Side-chain substitutions in an antibody Fv directed at ribosomal protein uL29

The target was large ribosomal subunit protein uL29 from a Bacteroidota bacterium.

Target sequence: MKAEELRAYTMHELHQLLHQKRKELAELRYKNAQSPLSQAPSAIPALKKTIARILTVLNEKRHERS

Starting Fv, numbered sequentially along each chain: VH: EVQLVESGGGLVQPGGSLRLSCAASGFTVSAHFMHWVRQAPGKGLEWVGLILSLFDFTIYDPKFQDRATISADNSKNTAYLQMNSLRAEDTAVYYCARIGSPKHEYWGQGTLVTVSS VL: DIQMTQSPSSLSASVGDRVTITCRASRDINGYLNWYQQKPGKAPKVLIYYADSLAEGVPSRFSGSGSGTDYTLTISSLQPEDFATYYCLQLSPTSITFGQGTKVEIK

Predicted starting complex, target first:
């Protein structure tokens, strides 16, 4: 997911997406703690990167408002 | 020009199902939050749910969670609402909408569903 | 779940009056609230985004304010074309809910 694609969303849409991605991350971390053979090792870094990009774009939009 | 056109309304018997379509032009449905909203005759607006199909992301109002499914077909640039176990209180005009920024909010004209024996 | 309480349910006012409509959320919604106008037989039209941002093409007599749980739509000088039903829509990250609506009638 590229940051440029995320810039097309509004702040409330980005917050909805952020909430969902954080929920997915929490679920993967729980599953990984119960079973090291899950797919969590490859999915967790990608999901963290997506969350970081959402947060970056949200911060950009906050500066545009202020 | 952006357009949203709902279809699939009509008369349905209690216990039946509806499957509504929201055909979009002027933008790509899969990349945008697409909402379903309904309004019973003489009543207020009621949010049903949304989809962002690019992220496999859906949210439903809890009252519809067990009997509604929102989906999209990217090849047809169309979003769908499926509802089952219909009752008389499901009689409403159903709208699809792209709700977003002040410059980019679009609503269809609605399609009427009547649930009656 | 977030409950939205919109008041009043209806009102009568004269052209030129200042009209105030309120929405209260059951918990903090951080300004994620839109205001809509709907005329009979038509789809809703957005007036205000994010509590206080006027939508494009909407007359400046419309304004929104509020924070936390309490939000207000104000029409500073009611015009004949403002006969409509008004709704708030909360768009928090986990739920989306319309208020019950306020029907505005001219005396």
């Amino acid at each position: 997911m590229k940051a440029e694609e995320l810039r097309a969303y509004t702040m409330h849409e980005l917050h909805q997406l952020l909430h969902q991605k954080r929920k997915e991350l929490a679920e993967l971390r729980y599953k990984n703690a119960q079973s090291p053979l899950s797919q969590a090792p490859s999915a967790i870094p990608a999901l963290k990167k997506t969350i970081a990009r959402i947060l970056t774009v949200l911060n950009e939009k906050r500066h545009e408002r202020s | 020009e952006v357009q949203l056109v709902e279809s699939g309304g009509g008369l349905v018997q209690p216990g039946g199902s509806l499957r509504l379509s929201c055909a979009a032009s002027g933008f790509t449905v899969s990349a945008h939050f697409m909402h379903w909203v309904r309004q019973a005759p003489g009543k207020g607006l009621e949010w049903v749910g949304l989809i962002l199909s690019l992220f496999d992301f859906t949210i439903y109002d809890p009252k519809f969670q067990d009997r509604a499914t929102i989906s999209a077909d990217n090849s047809k640039n169309t979003a769908y609402l499926q509802m089952n176990s219909l009752r008389a209180e499901d009689t409403a005009v159903y709208y699809c909408a792209r709700i977003g920024s002040p410059k980019h909010e679009y609503w269809g004209q609605g399609t009427l569903v009547t649930v009656s024996s | 779940d977030i409950q939205m309480t919109q008041s009043p349910s209806s009102l009568s006012a004269s052209v030129g009056d200042r009209v105030t409509i309120t929405c209260r959320a059951s918990r903090d919604i951080n300004g994620y609230l839109n205001w809509y106008q709907q005329k009979p037989g038509k789809a809703p039209k957005v007036l205000i985004y994010y509590a206080d941002s006027l939508a494009e093409g909407v007359p400046s007599r419309f304004s929104g304010s509020g924070s936390g749980t309490d939000y207000t739509l104000t029409i500073s000088s009611l015009q004949p074309e403002d006969f409509a039903t008004y709704y708030c829509l909360q768009l928090s990250p986990t739920s989306i809910t319309f208020g019950q609506g306020t029907k505005v009638e001219i005396k």

Binding was never measured, and every structure and effect described here came from computational prediction.

The first variant, VH I59L, was predicted to bind the target about as tightly as the starting design. In CDR-H2, isoleucine only grazed target Q16, and leucine did the same. VH L52 gained a contact with target L17, but exchanging these isomers at the margin of the interface made no clear difference, and I59 was retained.

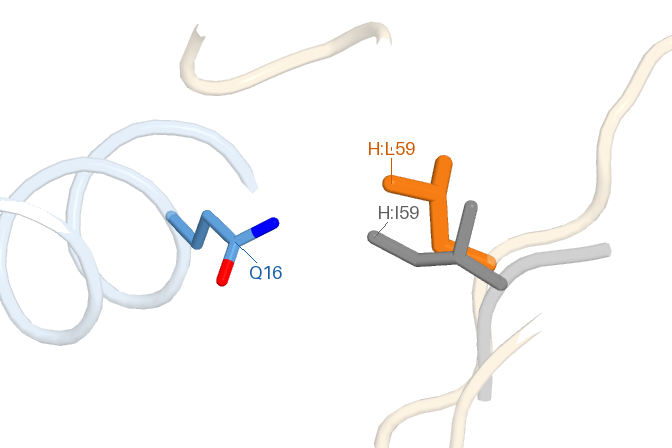
VH I59L beside target Q16, with the old side chain in gray, the new one in orange and target residues in blue, as in all the close-ups. The close-ups each come from a single predicted structure, whose polar contacts are dashed; the discussion ignores those that don't recur across predictions.

The variant combining VH F33L and F55M was predicted to bind less strongly than the starting design. F33 in CDR-H1 had rested against target Y9, E13 and Q16, and F55 in CDR-H2 against target M1, Y9, L17 and K21. The variant could not be placed reliably on the target. Both replacements were hydrophobic, which suggested that the size or flatness of a ring mattered, although their effects could not be separated. Both phenylalanines were kept.

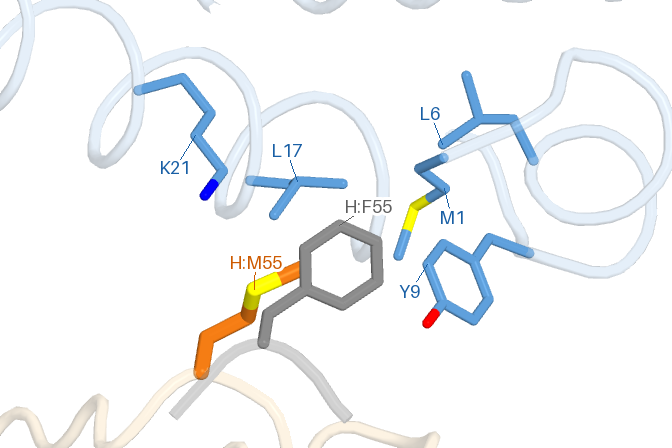
VH F55M with target M1, L6, Y9, L17 and K21.

Introducing VH L52Y together with VL Y32N, D52N and L91Y greatly reduced predicted binding. VH L52 had touched target Y9, and VL L91 target H12. VL Y32 had covered target M11, H12 and H15, hydrogen bonding to the last, while VL D52 had formed a salt bridge with target R65. No dependable binding geometry emerged for the variant. Crowding by the new tyrosines, loss of the old ring and removal of the charge were all possible causes, and none of the substitutions was adopted.

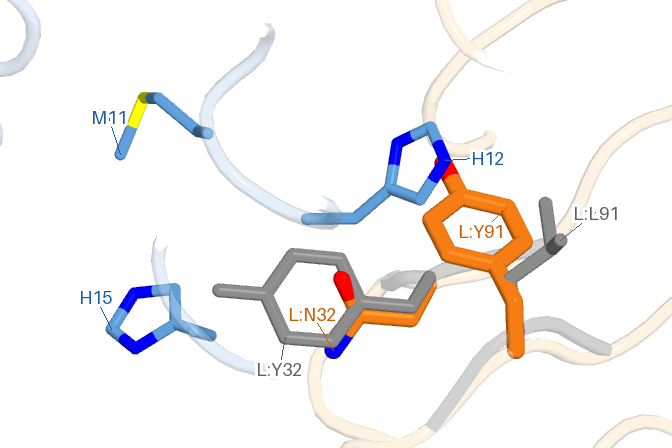
VL Y32N and L91Y, laid onto the earlier design's pose, with target M11, H12 and H15.

Modeling of VL S53T suggested essentially unchanged binding. The serine, in CDR-L2, had only brushed target R65, and threonine made no consistent contact with the target. This position appeared to contribute little, and the starting design remained the best so far.

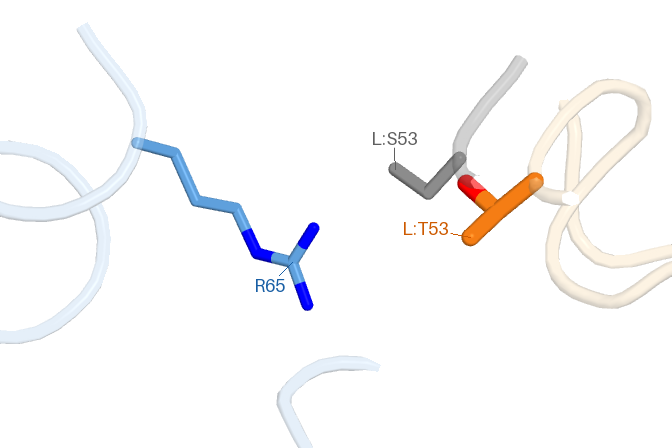
VL S53T near target R65.

With VL Y50W, the binder was predicted to retain about the same affinity. Tyrosine at this CDR-L2 position lay against target R65, whereas tryptophan lay against target T10. The larger ring seemed to trade one contact for another, and it was not carried forward.

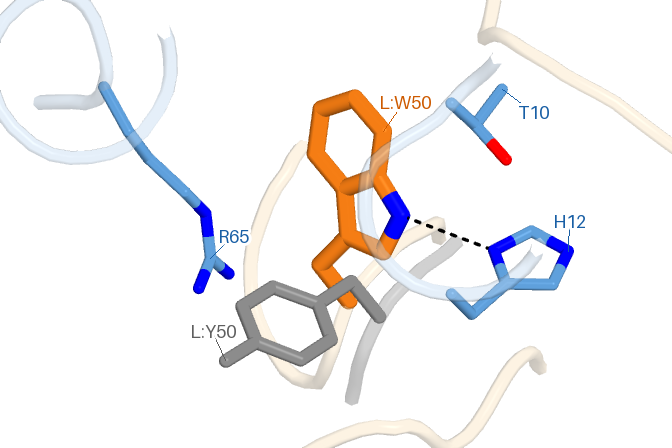
VL Y50W with target T10, H12 and R65.

In the variant carrying VH H32R and VL I96Y, the predicted hold on the target was stronger. VH H32, in CDR-H1, had made no stable contact, but the longer arginine reached the backbone of target A8 and hydrogen bonded to it. In CDR-L3, I96 had scarcely reached target Q16, whereas tyrosine both leaned against it and formed a hydrogen bond. These gains apparently outweighed the loss of the hydrogen bond from VL Y32 to target H15 and of the contacts of VL Y50 with target R65 and VL P93 with target H15. Neither substitution could be credited alone, and the pair was kept in the new best design so far.

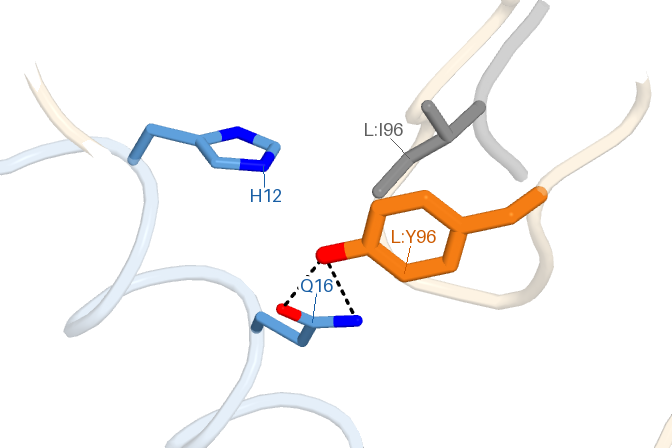
VL I96Y with target H12 and Q16.

The VH F33K variant was predicted to bind far less tightly than the best design so far. The phenylalanine had been lying against target E13, so lysine might have been expected to form a salt bridge, yet no well-defined complex was obtained. A flexible, charged chain probably could not replace the ring's flat surface and may have been costly to bury. This agreed with the earlier variant containing F33L, and F33 stayed.

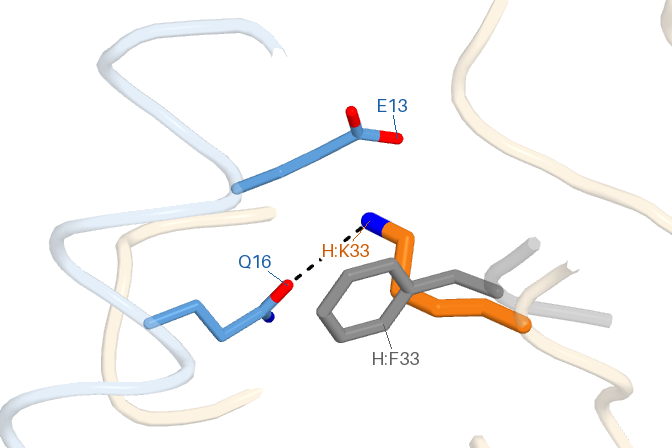
VH F33K with target E13 and Q16.

The VL Y32E variant was predicted to bind more strongly than the best design so far. By this stage the CDR-L1 tyrosine only rested against target H12. Glutamate preserved that contact and added a hydrogen bond, plausibly because a carboxylate is a good acceptor for a histidine NH. Elsewhere, VH A31 gained contact with target E5 and VH L54 with target K2, while VL L91 lost a backbone hydrogen bond to target H12, so a small shift of the whole Fv may have contributed. E32 was carried forward.

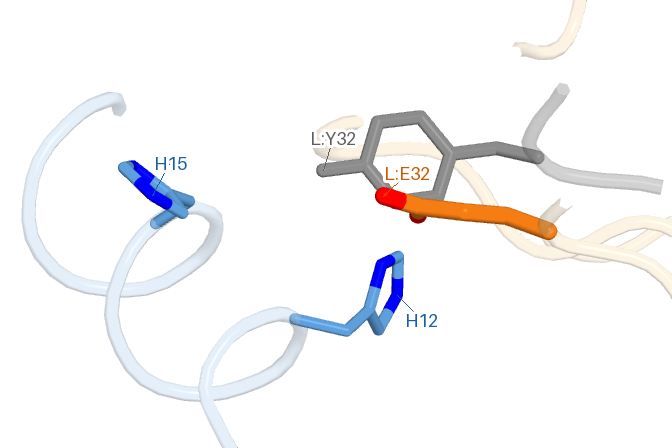
VL Y32E with target H12 and H15.

Together, VH F55Y and F57L left predicted binding much as it was. F55 had been nestled among target K2, L6, Y9, L17 and T50, with a backbone hydrogen bond to target K21. Tyrosine preserved all of this and also lay against K21. Nearby in CDR-H2, F57 had touched target Q16, L17 and Q20, and leucine kept only L17 and Q20. The result could have reflected either neutral substitutions or opposing effects, and the pair was not adopted.

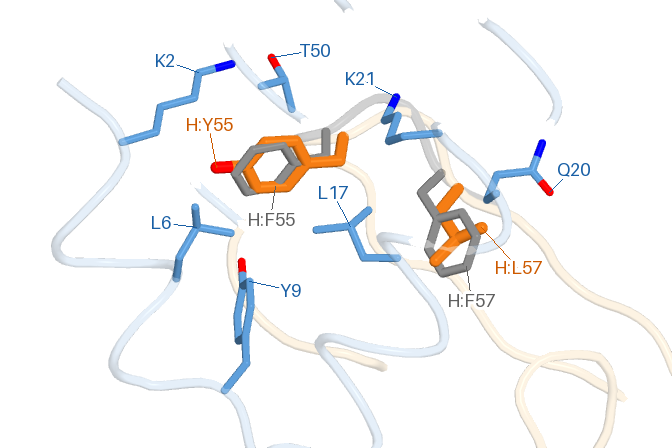
VH F55Y and F57L with target K2, L6, Y9, L17, Q20, K21 and T50.

Modeling of VL S92G indicated no clear change in binding. This CDR-L3 serine had made backbone hydrogen bonds with target H12 and Q16, whereas glycine only skimmed those residues. The contacts did not explain why this loss cost so little, and serine was retained.

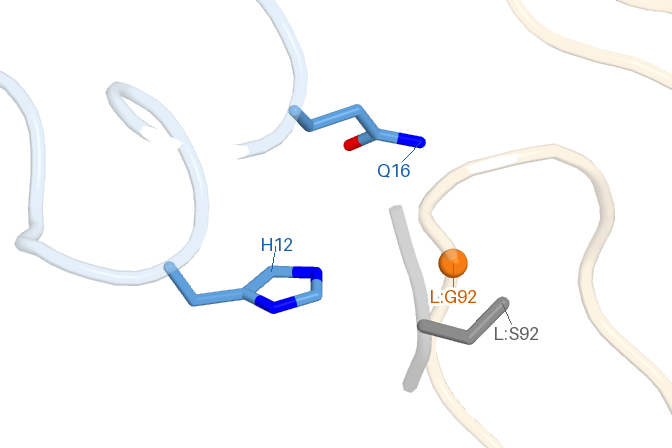
VL S92G with target H12 and Q16.

Upon VH F55L, the binder was predicted to lose affinity. Leucine touched only target M1 and L17, giving up the ring's contacts with target K2, L6, Y9 and T50 and the backbone hydrogen bond to target K21. VH F33 gained contact with target L17, but VH A31 parted from target E5, and VH L54 from both K2 and E5. Taken with the methionine and tyrosine variants, this suggested that an aromatic ring was needed to fill the site and hold neighboring residues against the target. F55 was kept.

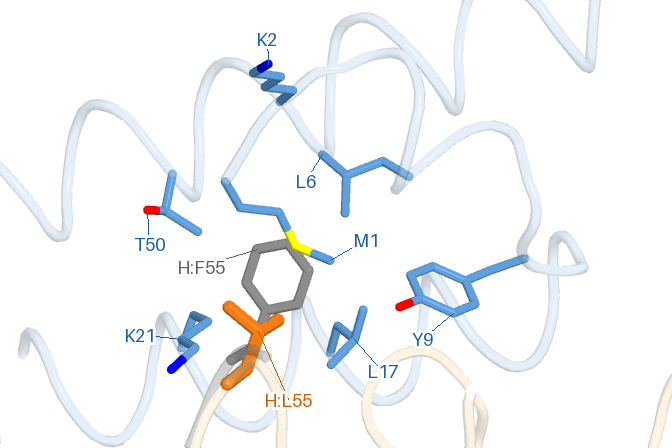
VH F55L with target M1, K2, L6, Y9, L17, K21 and T50.

With VH F33S and F55E and VL L91H and Y96Q combined, the predicted hold on the target was much weaker. These substitutions removed the VH rings flanking target Y9, the VL leucine against target H12, and the VL tyrosine that hydrogen bonded to target H12 and Q16. The variant had no reliable placement. Replacing so much nonpolar surface with polar groups was a likely cause, although no single position could be blamed, and the variant was discarded.

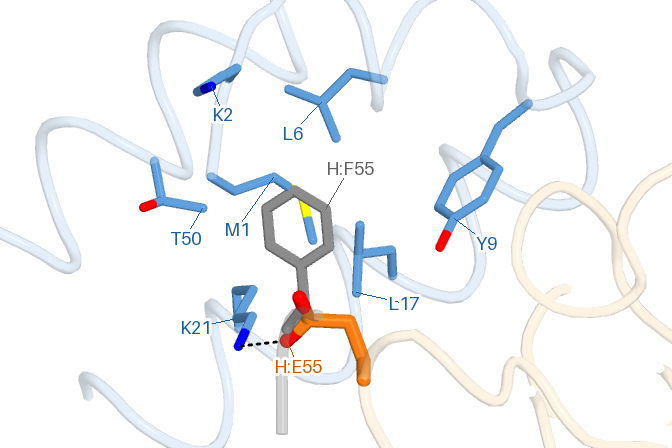
VH F55E with target M1, K2, L6, Y9, L17, K21 and T50.

The variant with VH F57L alone was predicted to bind more tightly than the best design so far. Where phenylalanine had spanned target Q16, L17 and Q20, leucine touched only Q20. However, VH I59 now also met target Q20, and VL P93 gained a backbone hydrogen bond to it. The smaller side chain may have let these neighbors approach more closely. The earlier neutral result for the pair with F55Y therefore suggested that tyrosine had offset this benefit, for reasons the contacts did not reveal. L57 was carried forward.

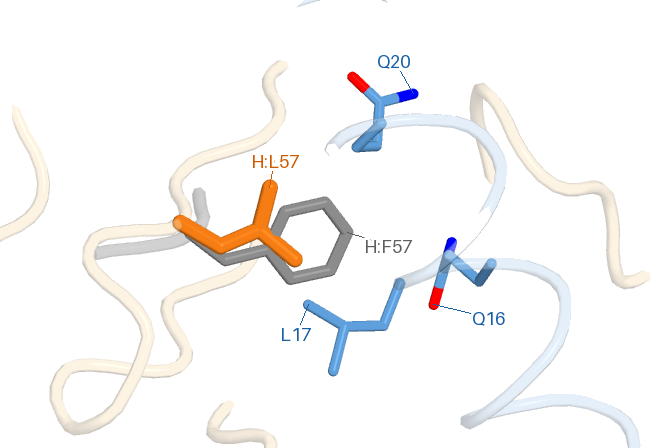
VH F57L with target Q16, L17 and Q20.

The VH A31I variant was predicted to bind about as strongly as the best design so far. At this CDR-H1 position, alanine and isoleucine each touched target E5 and made a backbone hydrogen bond to target Y9. Extra hydrophobic bulk apparently offered little beside a glutamate, and alanine was retained.

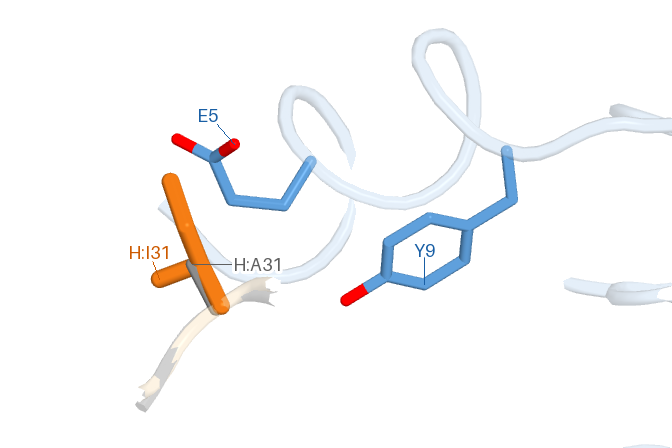
VH A31I with target E5 and Y9.

Combining VH A31K with VL S92G, P93L and T94D increased predicted binding. VH K31 kept the contacts of alanine and added a salt bridge with target E5. In CDR-L3, G92 preserved the backbone hydrogen bond to target Q16. L93 kept proline's contact with target H19 and its backbone hydrogen bond to target Q20, while extending onto target H15 and Q16. T94 had simply rested against target H19, whereas D94 hydrogen bonded to H19 and Q20 and formed a salt bridge with target K23. VL Y96 lost its interactions with target Q16 and settled against target H12. Charge pairing and the broader leucine contact were plausible sources of the gain, since S92G had been neutral in an earlier design, but none was isolated. All four substitutions were kept.

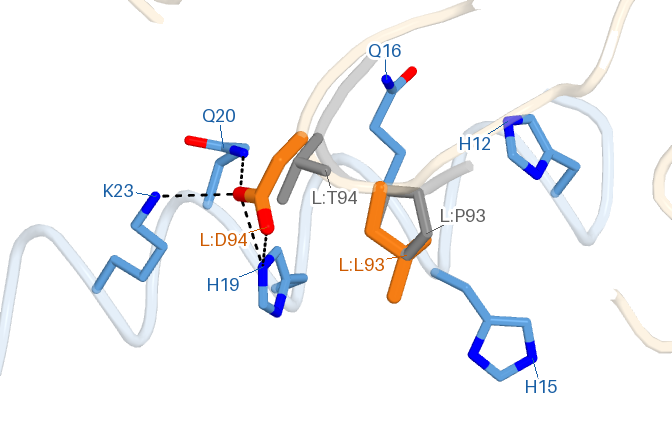
VL P93L and T94D with target H12, H15, Q16, H19, Q20 and K23.

This variant was the best overall and was predicted to bind far better than the starting design, with a confidently modeled interface. It carried VH A31K, H32R and F57L and VL Y32E, S92G, P93L, T94D and I96Y.

Final sequence: VH: EVQLVESGGGLVQPGGSLRLSCAASGFTVSKRFMHWVRQAPGKGLEWVGLILSLFDLTIYDPKFQDRATISADNSKNTAYLQMNSLRAEDTAVYYCARIGSPKHEYWGQGTLVTVSS VL: DIQMTQSPSSLSASVGDRVTITCRASRDINGELNWYQQKPGKAPKVLIYYADSLAEGVPSRFSGSGSGTDYTLTISSLQPEDFATYYCLQLGLDSYTFGQGTKVEIK

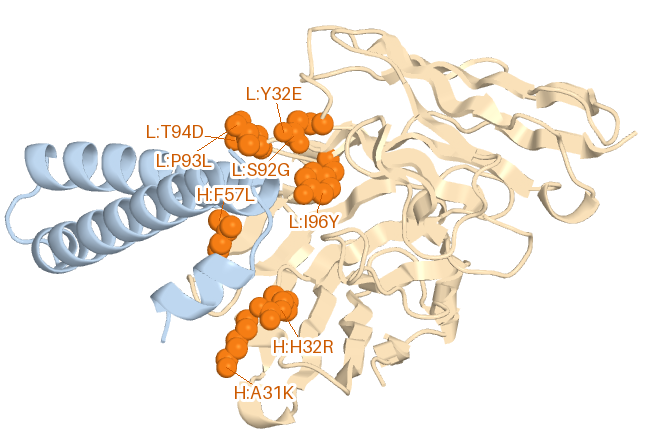
The final complex, with the target in pale blue, the binder in pale orange and side chains that differ from the start as orange spheres.

Overall, the predictions favored a binder with an aromatic core around target Y9, supplied by phenylalanine at VH 33, against target Y9 and E13, and at VH 55, among target K2, L6, Y9, L17 and T50. Beside target Q20, they preferred leucine to phenylalanine at VH 57. Target H12 was best served by hydrogen-bonding partners, glutamate at VL 32 and tyrosine at VL 96, with VL L91 alongside. Around this core, the favored combinations placed lysine at VH 31 opposite target E5, arginine at VH 32, leucine at VL 93 across target H15, Q16 and H19, and aspartate at VL 94 toward target H19, Q20 and K23, although these and Y96 were supported only in groups. Conservative changes at VH 59, VL 50 and VL 53 offered no predicted gain, nor did added hydrophobic bulk at VH 31. The main thing to avoid was replacing the ring at VH 33 or 55 with an aliphatic or polar side chain, even where an opposite charge lay nearby on the target.